# Interface swaps in a nanobody against the 23S rRNA-intervening sequence protein

The target is the 23S rRNA-intervening sequence protein from Bacteroidota.

Target sequence: MQRNEQTKDLPIYKKGEEIYELVSKIVDLIPENNTDLQMVKKEILTDSLLLMVKVAGAEAGALYDVKMECATIIRKAAHNLIVQYHNLEMFNFEEVEYYKMVRDLVEEYRLLFIDWVASFDQSNYMIDRWGLFNPPGVNPDDAGPDDDIPFNPDDFNFED

Starting nanobody, numbered sequentially along the chain: QVQLQESGGGLVMTGGSLRLSCAVSGRTDSLKSMAWFRQAPGKEREFVSGMRLLNGNTYSADSVKDRFTISRDKTKNTVYLQMNSLKPEDTAVYYCAASRISLRDGYFKERFMSYWGQGTQVTVSS

Here is the predicted structure of the unmutated complex.
């Protein structure tokens, strides 16, 4: 509860809400009988929600690798939103020109995203053994408190 | 809840000036854009002038661009429309509107407005 209230005050979260409202008002113009455009609408709405939901997920998770994973999902969703202009145009959405404003709002979101990622606490982490989401200077094979127990190949040899 | 209350309408001679006011109250922290629209008898409501609240950028319809100016007094939570060189075709009910979206030039459409005032009549006589 308290974390969700603080998250909703973040500038990036508020920009996500603005983008969601804009895309919702645009895609509501899509005719209900156009199956291709209705599928694009669902994708747009899903991706725009990720711009808020994954900020909330990152703030709730708190660990650096969890936050970075949420950030990568957000980046993909934002890219998908930009590209959907082409699908709306390809399927002859008559009001597609309104969607150009989405590009402007996503660019504003991107600037806030840079500041948000820079705010992640790099000291609050667990080692990512896959090597993707470690803070600078941390390697996937570094020693950690939970990793003082060495990997032993004999543990997987069950003769009985 | 946001409420918009227009004032300052009335009867004015051709060539005259008038300033409309829009008092904004309630939960105003979500508002990103403000606009003036107008509706002449028998016509559809049309955009007049608008403002992005974050940076103060303004936009106006071509028919009023050199004659009407939108402005804001942050301390009074009030938006104004200064109308100069008034013409009979400016006769209309003028509406204040607000949006939760930071709108750009060309995007001040009724569909993107979230709140509307009651309107104030402006009549320009010959």
């Amino acid at each position: 509860m308290q974390r969700n209230e603080q998250t909703k005050d973040l500038p990036i979260y508020k920009k996500g809400e603005e983008i969601y409202e804009l895309v919702s008002k645009i895609v509501d113009l899509i005719p209900e009988n156009n199956t291709d455009l209705q599928m694009v609408k669902k994708e747009i709405l899903t991706d725009s929600l990720l711009l808020m939901v994954k900020v909330a997920g990152a703030e709730a998770g708190a660990l650096y690798d969890v936050k970075m994973e949420c950030a990568t999902i957000i980046r993909k969703a934002a890219h998908n939103l930009i590209v959907q202009y082409h699908n709306l145009e390809m399927f002859n959405f008559e009001e597609v020109e309104y969607y150009k404003m989405v590009r402007d709002l996503v660019e504003e979101y991107r600037l806030l995203f840079i500041d948000w990622v820079a705010s992640f606490d790099q000291s609050n982490y667990m080692i990512d053994r896959w090597g993707l989401f470690n803070p600078p200077g941390v390697n996937p094979d570094d020693a950690g408190p939970d990793d003082d127990i060495p990997f032993n190949p004999d543990d997987f040899n069950f003769e009985d | 809840q946001v409420q918009l209350q227009e004032s300052g309408g009335g009867l004015v001679m051709t060539g005259g000036s008038l300033r409309l006011s829009c008092a904004v109250s309630g939960r105003t922290d979500s508002l990103k854009s403000m606009a003036w629209f107008r509706q002449a008898p028998g016509k559809e409501r049309e955009f007049v002038s608008g403002m992005r609240l974050l940076n103060g950028n303004t936009y106006s319809a071509d028919s009023v661009k050199d004659r009407f100016t939108i402005s804001r007094d942050k301390t009074k939570n009030t938006v104004y429309l200064q109308m100069n060189s008034l013409k009979p075709e400016d006769t209309a009910v003028y509406y204040c509107a607000a949006s939760r979206i930071s709108l750009r030039d060309g995007y001040f459409k009724e569909r993107f407005m979230s709140y509307w005032g009651q309107g104030t009549q402006v009549t320009v006589s010959s």

Nothing here rests on measurement, as every structure and every effect is predicted.

## CDR3 against the target helices

The first candidate swaps a CDR3 tyrosine for lysine, and what Y107K does, in essence, is sharply reduce predicted binding. The binder's Tyr107 lies against target Tyr98 and Met101 and hydrogen-bonds to the backbone of target Glu97 and Met101. The lysine variant cannot be placed reliably, perhaps because a charge suits this largely nonpolar patch poorly. The starting sequence remains the working design.

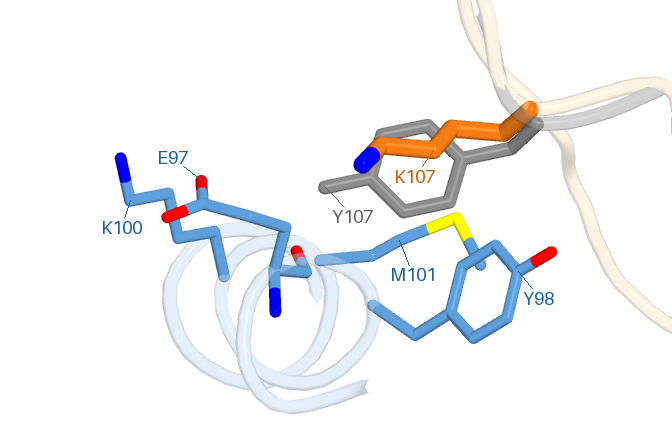
Y107K laid onto the earlier pose, with the old side chain gray, the new one orange, and target Glu97, Tyr98, Lys100 and Met101 blue. Throughout, dashed lines are the polar contacts of just the one model drawn; the discussion ignores those that don't recur across predictions.

If the binder is given I101W, it is expected to bind the target far worse. Its Ile101 rests on target Glu21, Leu22 and Lys25, whereas tryptophan yields no dependable complex. The indole may be too bulky for this stretch of helix, and the swap is dropped.

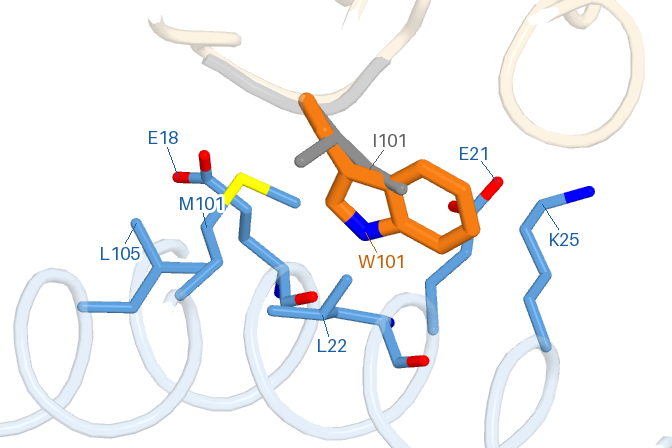
I101W overlaid on the earlier pose, near target Glu21, Leu22 and Lys25.

The binder bearing I101Y, S102M and L103N is predicted to engage the target much less tightly than the working design does. Besides Ile101, these swaps replace Ser102, which has a backbone hydrogen bond with target Glu18, and Leu103, which leans on target Met101. No convincing arrangement emerges, and the loss cannot be assigned to any single swap. None is kept.

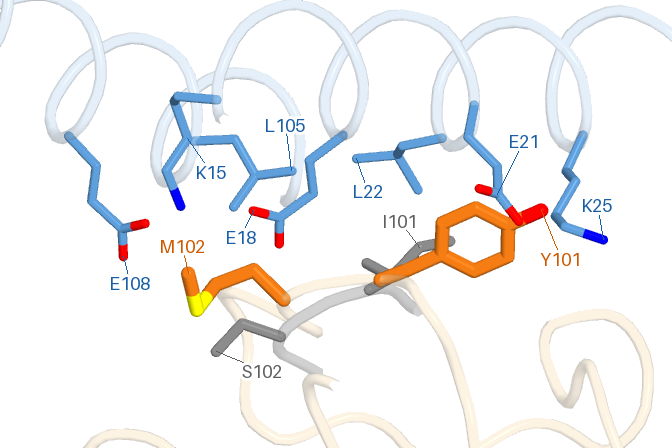
I101Y and S102M on the earlier pose, with target Glu18, Glu21, Leu22 and Lys25.

Modelling suggests that, upon F112R, the binder loses much of its affinity. Its Phe112 sits among target Leu22, Lys25, Ile26 and Tyr98, while the arginine variant has no well-defined binding mode. Burying a guanidinium group in such hydrocarbon-rich surroundings is probably costly, and the phenylalanine stays.

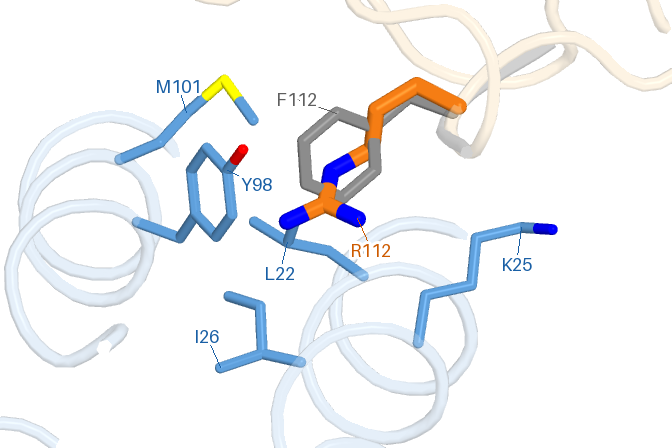
F112R on the earlier pose, among target Leu22, Lys25, Ile26 and Tyr98.

## The acidic edge at target Glu18 and Glu21

For the candidate combining K32L in CDR1 with R100K in CDR3, predicted affinity rises. The binder's Lys32 only grazes target Glu18, whereas Leu32 settles against it. At binder position 100, a salt bridge with target Glu21 gives way to packing on the same residue. Elsewhere, binder Arg52 and Arg104 lose salt bridges to target Glu108 and Asp104, respectively, and binder Leu103 eases off target Met101. Closer packing along the glutamates' methylene groups may outweigh these losses, although neither swap is tested alone. Both enter the working design.

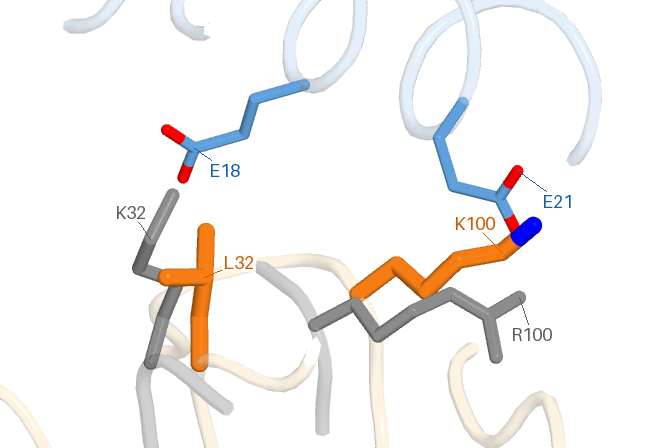
R100K and K32L beside target Glu18 and Glu21.

## The nonpolar surface around target Leu22, Leu29 and Tyr98

With I101N, L103N and F112Q, computed binding goes down steeply. In the working design, Ile101 covers target Glu21 and Leu22, Leu103 just brushes target Met101, and Phe112 still lies between target Leu22 and Tyr98. With amides at these positions the binder cannot be positioned with confidence, plausibly because too much hydrophobic surface is gone. The candidate is set aside.

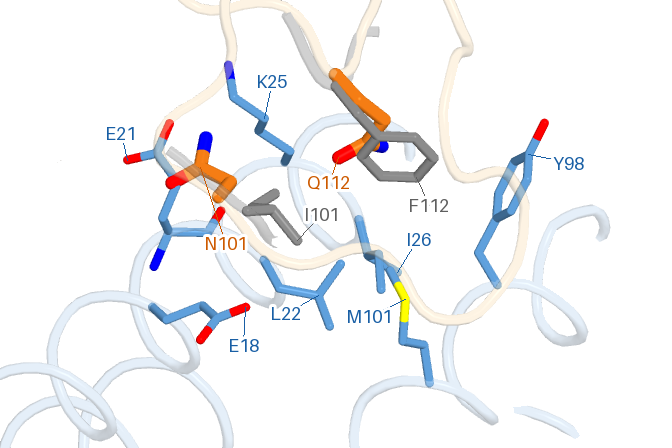
F112Q and I101N on the earlier pose, with target Glu21, Leu22, Ile26 and Tyr98.

What Y107I does is reduce predicted binding. Binder Tyr107 spans target Tyr98 and Met101, but isoleucine reaches only Tyr98. Losing touch with Met101 may account for the decline, and the tyrosine is retained.

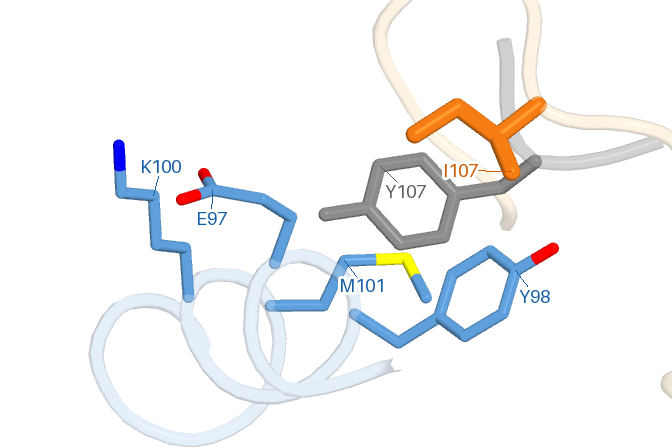
Y107I next to target Glu97, Tyr98, Lys100 and Met101.

If the binder is given R27K, K100F and F112Q, it is expected to bind far worse. Its Arg27, in CDR1, has no lasting contact with the target, Lys100 lies along target Glu21, and Phe112 occupies its nonpolar site. The variant gives no trustworthy complex. Loss of the Phe112 ring is a reasonable suspect, given F112R, but the other swaps may contribute. All are discarded.

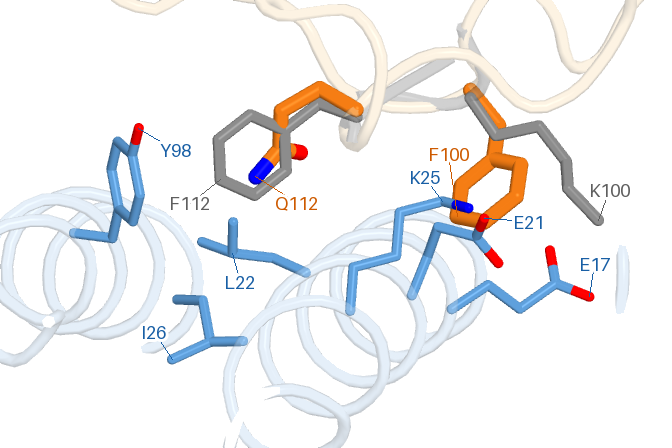
F112Q and K100F on the earlier pose, with target Glu21, Leu22, Ile26 and Tyr98.

The binder bearing R111L is modelled to engage the target more tightly than the working design does. At this CDR3 position, arginine packs only against target Leu29, whereas leucine also meets target Lys25 and Tyr98. The neighbouring binder Phe112 gains contact with target Met101. A compact aliphatic side chain seems to extend the hydrophobic patch, and Leu111 is carried forward.

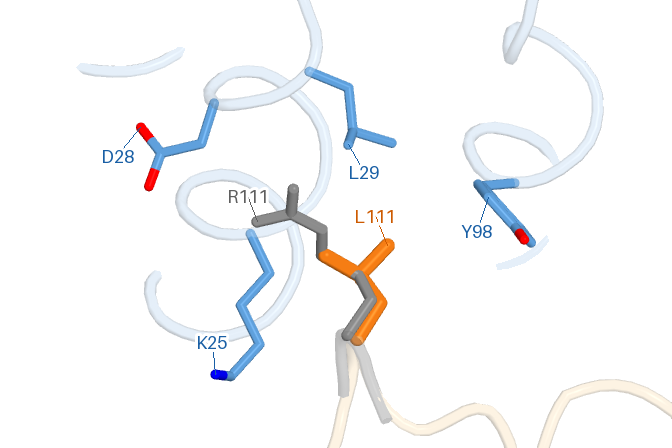
R111L with target Lys25, Asp28, Leu29 and Tyr98.

Modelling suggests that, upon Y107T and L111I, the binder roughly retains its affinity. Its Thr107 keeps target Met101 but not Tyr98, while Ile111 keeps only target Tyr98. Binder Arg104 also loses its salt bridge to target Glu108, and Phe112 parts from target Ile26. The contacts do not explain why a sparser interface fares as well, though evidently position 107 need not be aromatic in this setting. The working design is unchanged.

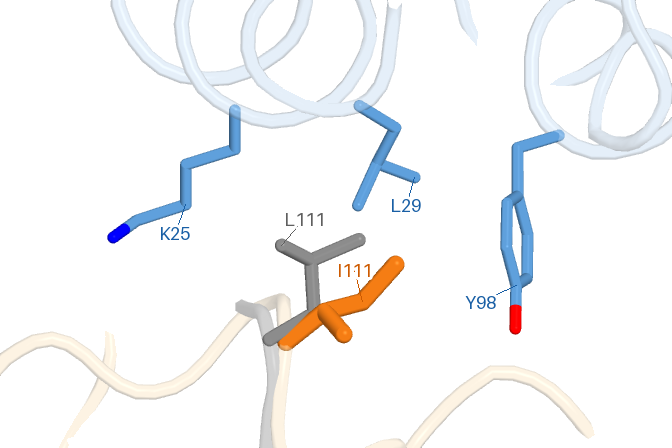
L111I with target Lys25, Leu29 and Tyr98.

For the L111F candidate, predicted affinity falls relative to the working design. Phenylalanine preserves leucine's contacts with target Lys25 and Leu29 but misses Tyr98, and a hydrogen bond from binder Ser114 to target Glu21 disappears. The rigid ring may fit less well and displace the loop, so leucine stays.

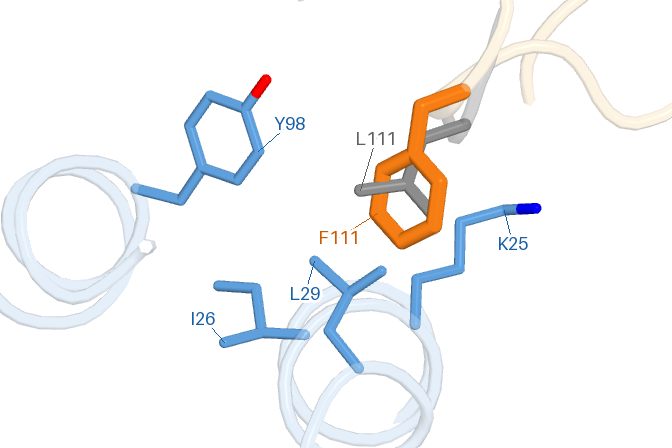
L111F with target Lys25, Ile26, Leu29 and Tyr98.

## Along CDR3, between target Asp104 and Leu29

With R104M and F112I, computed binding goes down. Binder Met104 trades arginine's salt bridge with target Glu108 for packing against target Asp104 and Leu105. Binder Ile112 holds only target Met101, giving up Leu22, Lys25, Ile26 and Tyr98.

The changes spread further. Binder Arg52 pairs with target Glu108 but approaches the like-charged target Lys15, and binder Ile101 gains target Glu18. Binder Tyr107 and Ser114 release target Tyr98 and Glu21, respectively. The poorly filled site at position 112 is a likely cause of the decline, though it is not isolated, and neither swap is adopted.

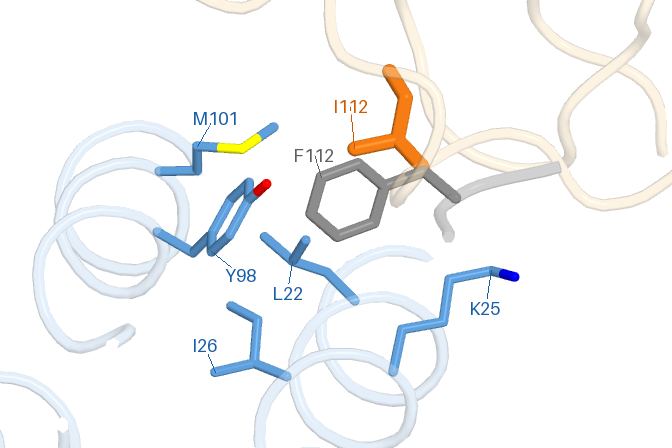
F112I with target Leu22, Lys25, Ile26, Tyr98 and Met101.

What G106P does is leave predicted binding about as it was. Neither glycine nor proline at this CDR3 position touches the target consistently, and the loop appears to tolerate the stiffer backbone. The working design keeps glycine.

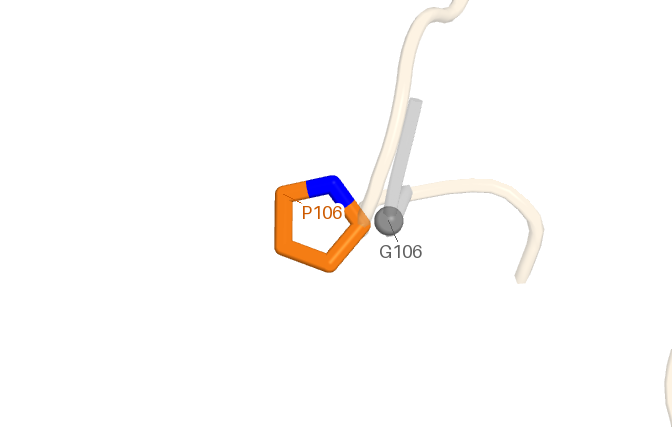
G106P, with no target residue near enough to be drawn.

If the binder is given S102Y and L111G, it is expected to bind much worse. Its Ser102 has the backbone hydrogen bond with target Glu18, and Leu111 covers target Lys25, Leu29 and Tyr98. No reliable placement is found for the variant. Glycine removes the packing side chain and tyrosine may crowd the helix, but these effects cannot be separated. Both swaps are dropped.

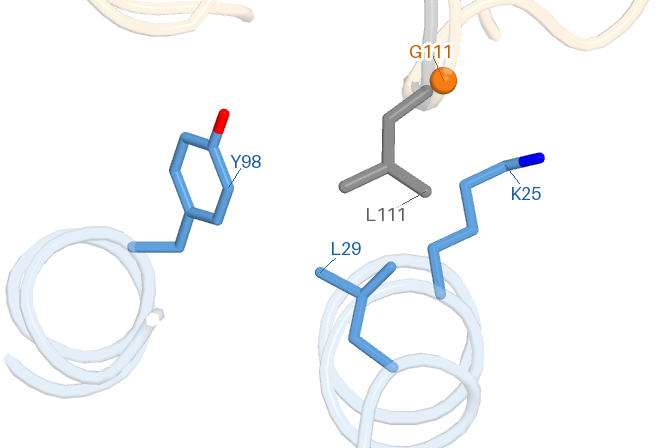
L111G on the earlier pose, with target Lys25, Leu29 and Tyr98.

The binder bearing I101F and L111W is predicted to engage the target less tightly than the working design does. Both rings keep the old contacts and add to them: Phe101 reaches target Lys25, while Trp111 gains target Ile26 and a backbone hydrogen bond with Lys25. Binder Lys100 exchanges packing for a salt bridge with target Glu21, and binder Arg52 bridges to target Glu108 while nearing the positive target Lys15.

However, binder Tyr107 loses target Tyr98, and binder Phe112 loses target Lys25. The larger rings may make their contacts at their neighbours' expense, and the candidate is not retained.

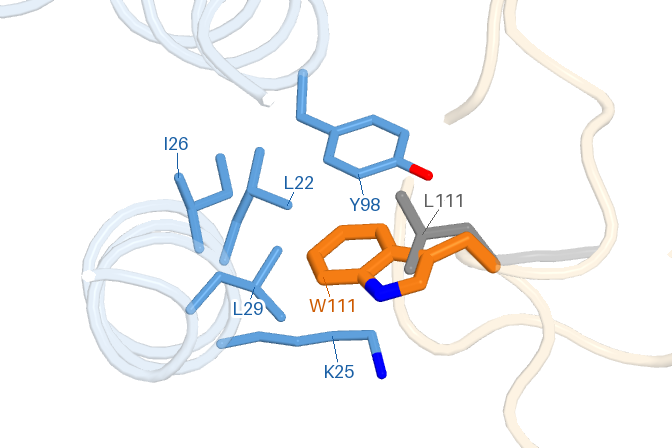
L111W, with the old binder laid onto the new pose, beside target Lys25, Ile26, Leu29 and Tyr98.

Modelling suggests that, upon G56D in CDR2 together with R104Y and F108W in CDR3, the binder gains affinity. Binder positions 56 and 108 make no persistent target contact before or after. At position 104, the salt bridge with target Glu108 is replaced by a tyrosine that lies on target Met101 and hydrogen-bonds to target Asp104.

Binder Lys100 adds a salt bridge to target Glu21, and Tyr107 gains hydrogen bonds to the backbone of target Glu97 and Tyr98. Meanwhile, binder Phe112 and Ser114 lose target Met101 and Glu21, respectively. Tyrosine plausibly suits the boundary between nonpolar and acidic surface, but indirect effects of the other swaps cannot be excluded. All three are carried forward.

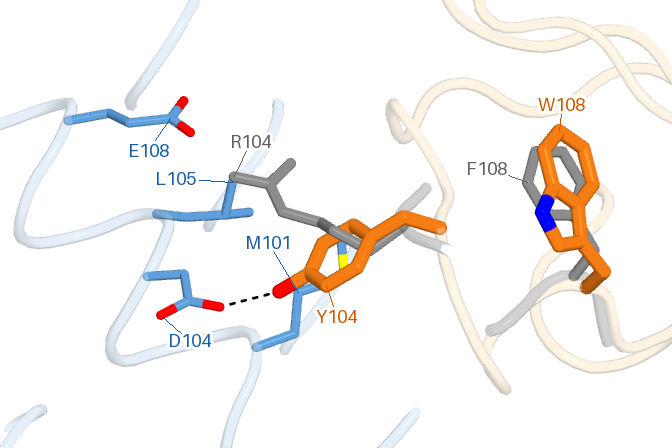
R104Y and F108W with target Met101, Asp104, Leu105 and Glu108.

## The interface as a whole

The best design overall carries K32L, G56D, R100K, R104Y, F108W and R111L. It is predicted to bind far better than the starting nanobody, and its interface is modelled with confidence.

Final sequence: QVQLQESGGGLVMTGGSLRLSCAVSGRTDSLLSMAWFRQAPGKEREFVSGMRLLNDNTYSADSVKDRFTISRDKTKNTVYLQMNSLKPEDTAVYYCAASKISLYDGYWKELFMSYWGQGTQVTVSS

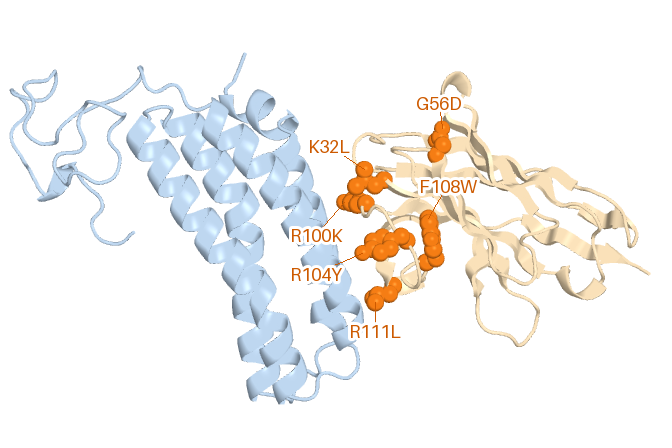
The whole final complex, with the target pale blue, the binder pale orange and the side chains that differ from the start as orange spheres.

The predictions favor a binder whose CDR3 lays well-fitted hydrophobic side chains across the target helices. Phenylalanine is preferred at binder position 112, against target Leu22, Lys25, Ile26 and Tyr98. Medium-sized aliphatic residues suit its flanks, with Ile101 on target Glu21 and Leu22, and Leu111 on target Leu29 and Tyr98. Backbone hydrogen bonds join binder Ser102 to target Glu18, and binder Leu111 and Met113 to target Lys25.

Around target Met101, the favored design combines packing with hydrogen bonding through Tyr104 and Tyr107, although threonine at 107 is tolerated alongside L111I. At the acidic edge, it sets Leu32 on target Glu18 and Lys100 on target Glu21. Support for Leu32, Lys100 and Tyr104 comes only from combined swaps.

The predictions argue against a positive charge at binder positions 107 and 112, isoleucine at 107, and aromatic bulk at 101 and 111. Combined swaps also caution against polar residues at 101 and 112, a smaller side chain at 112, and glycine at 111.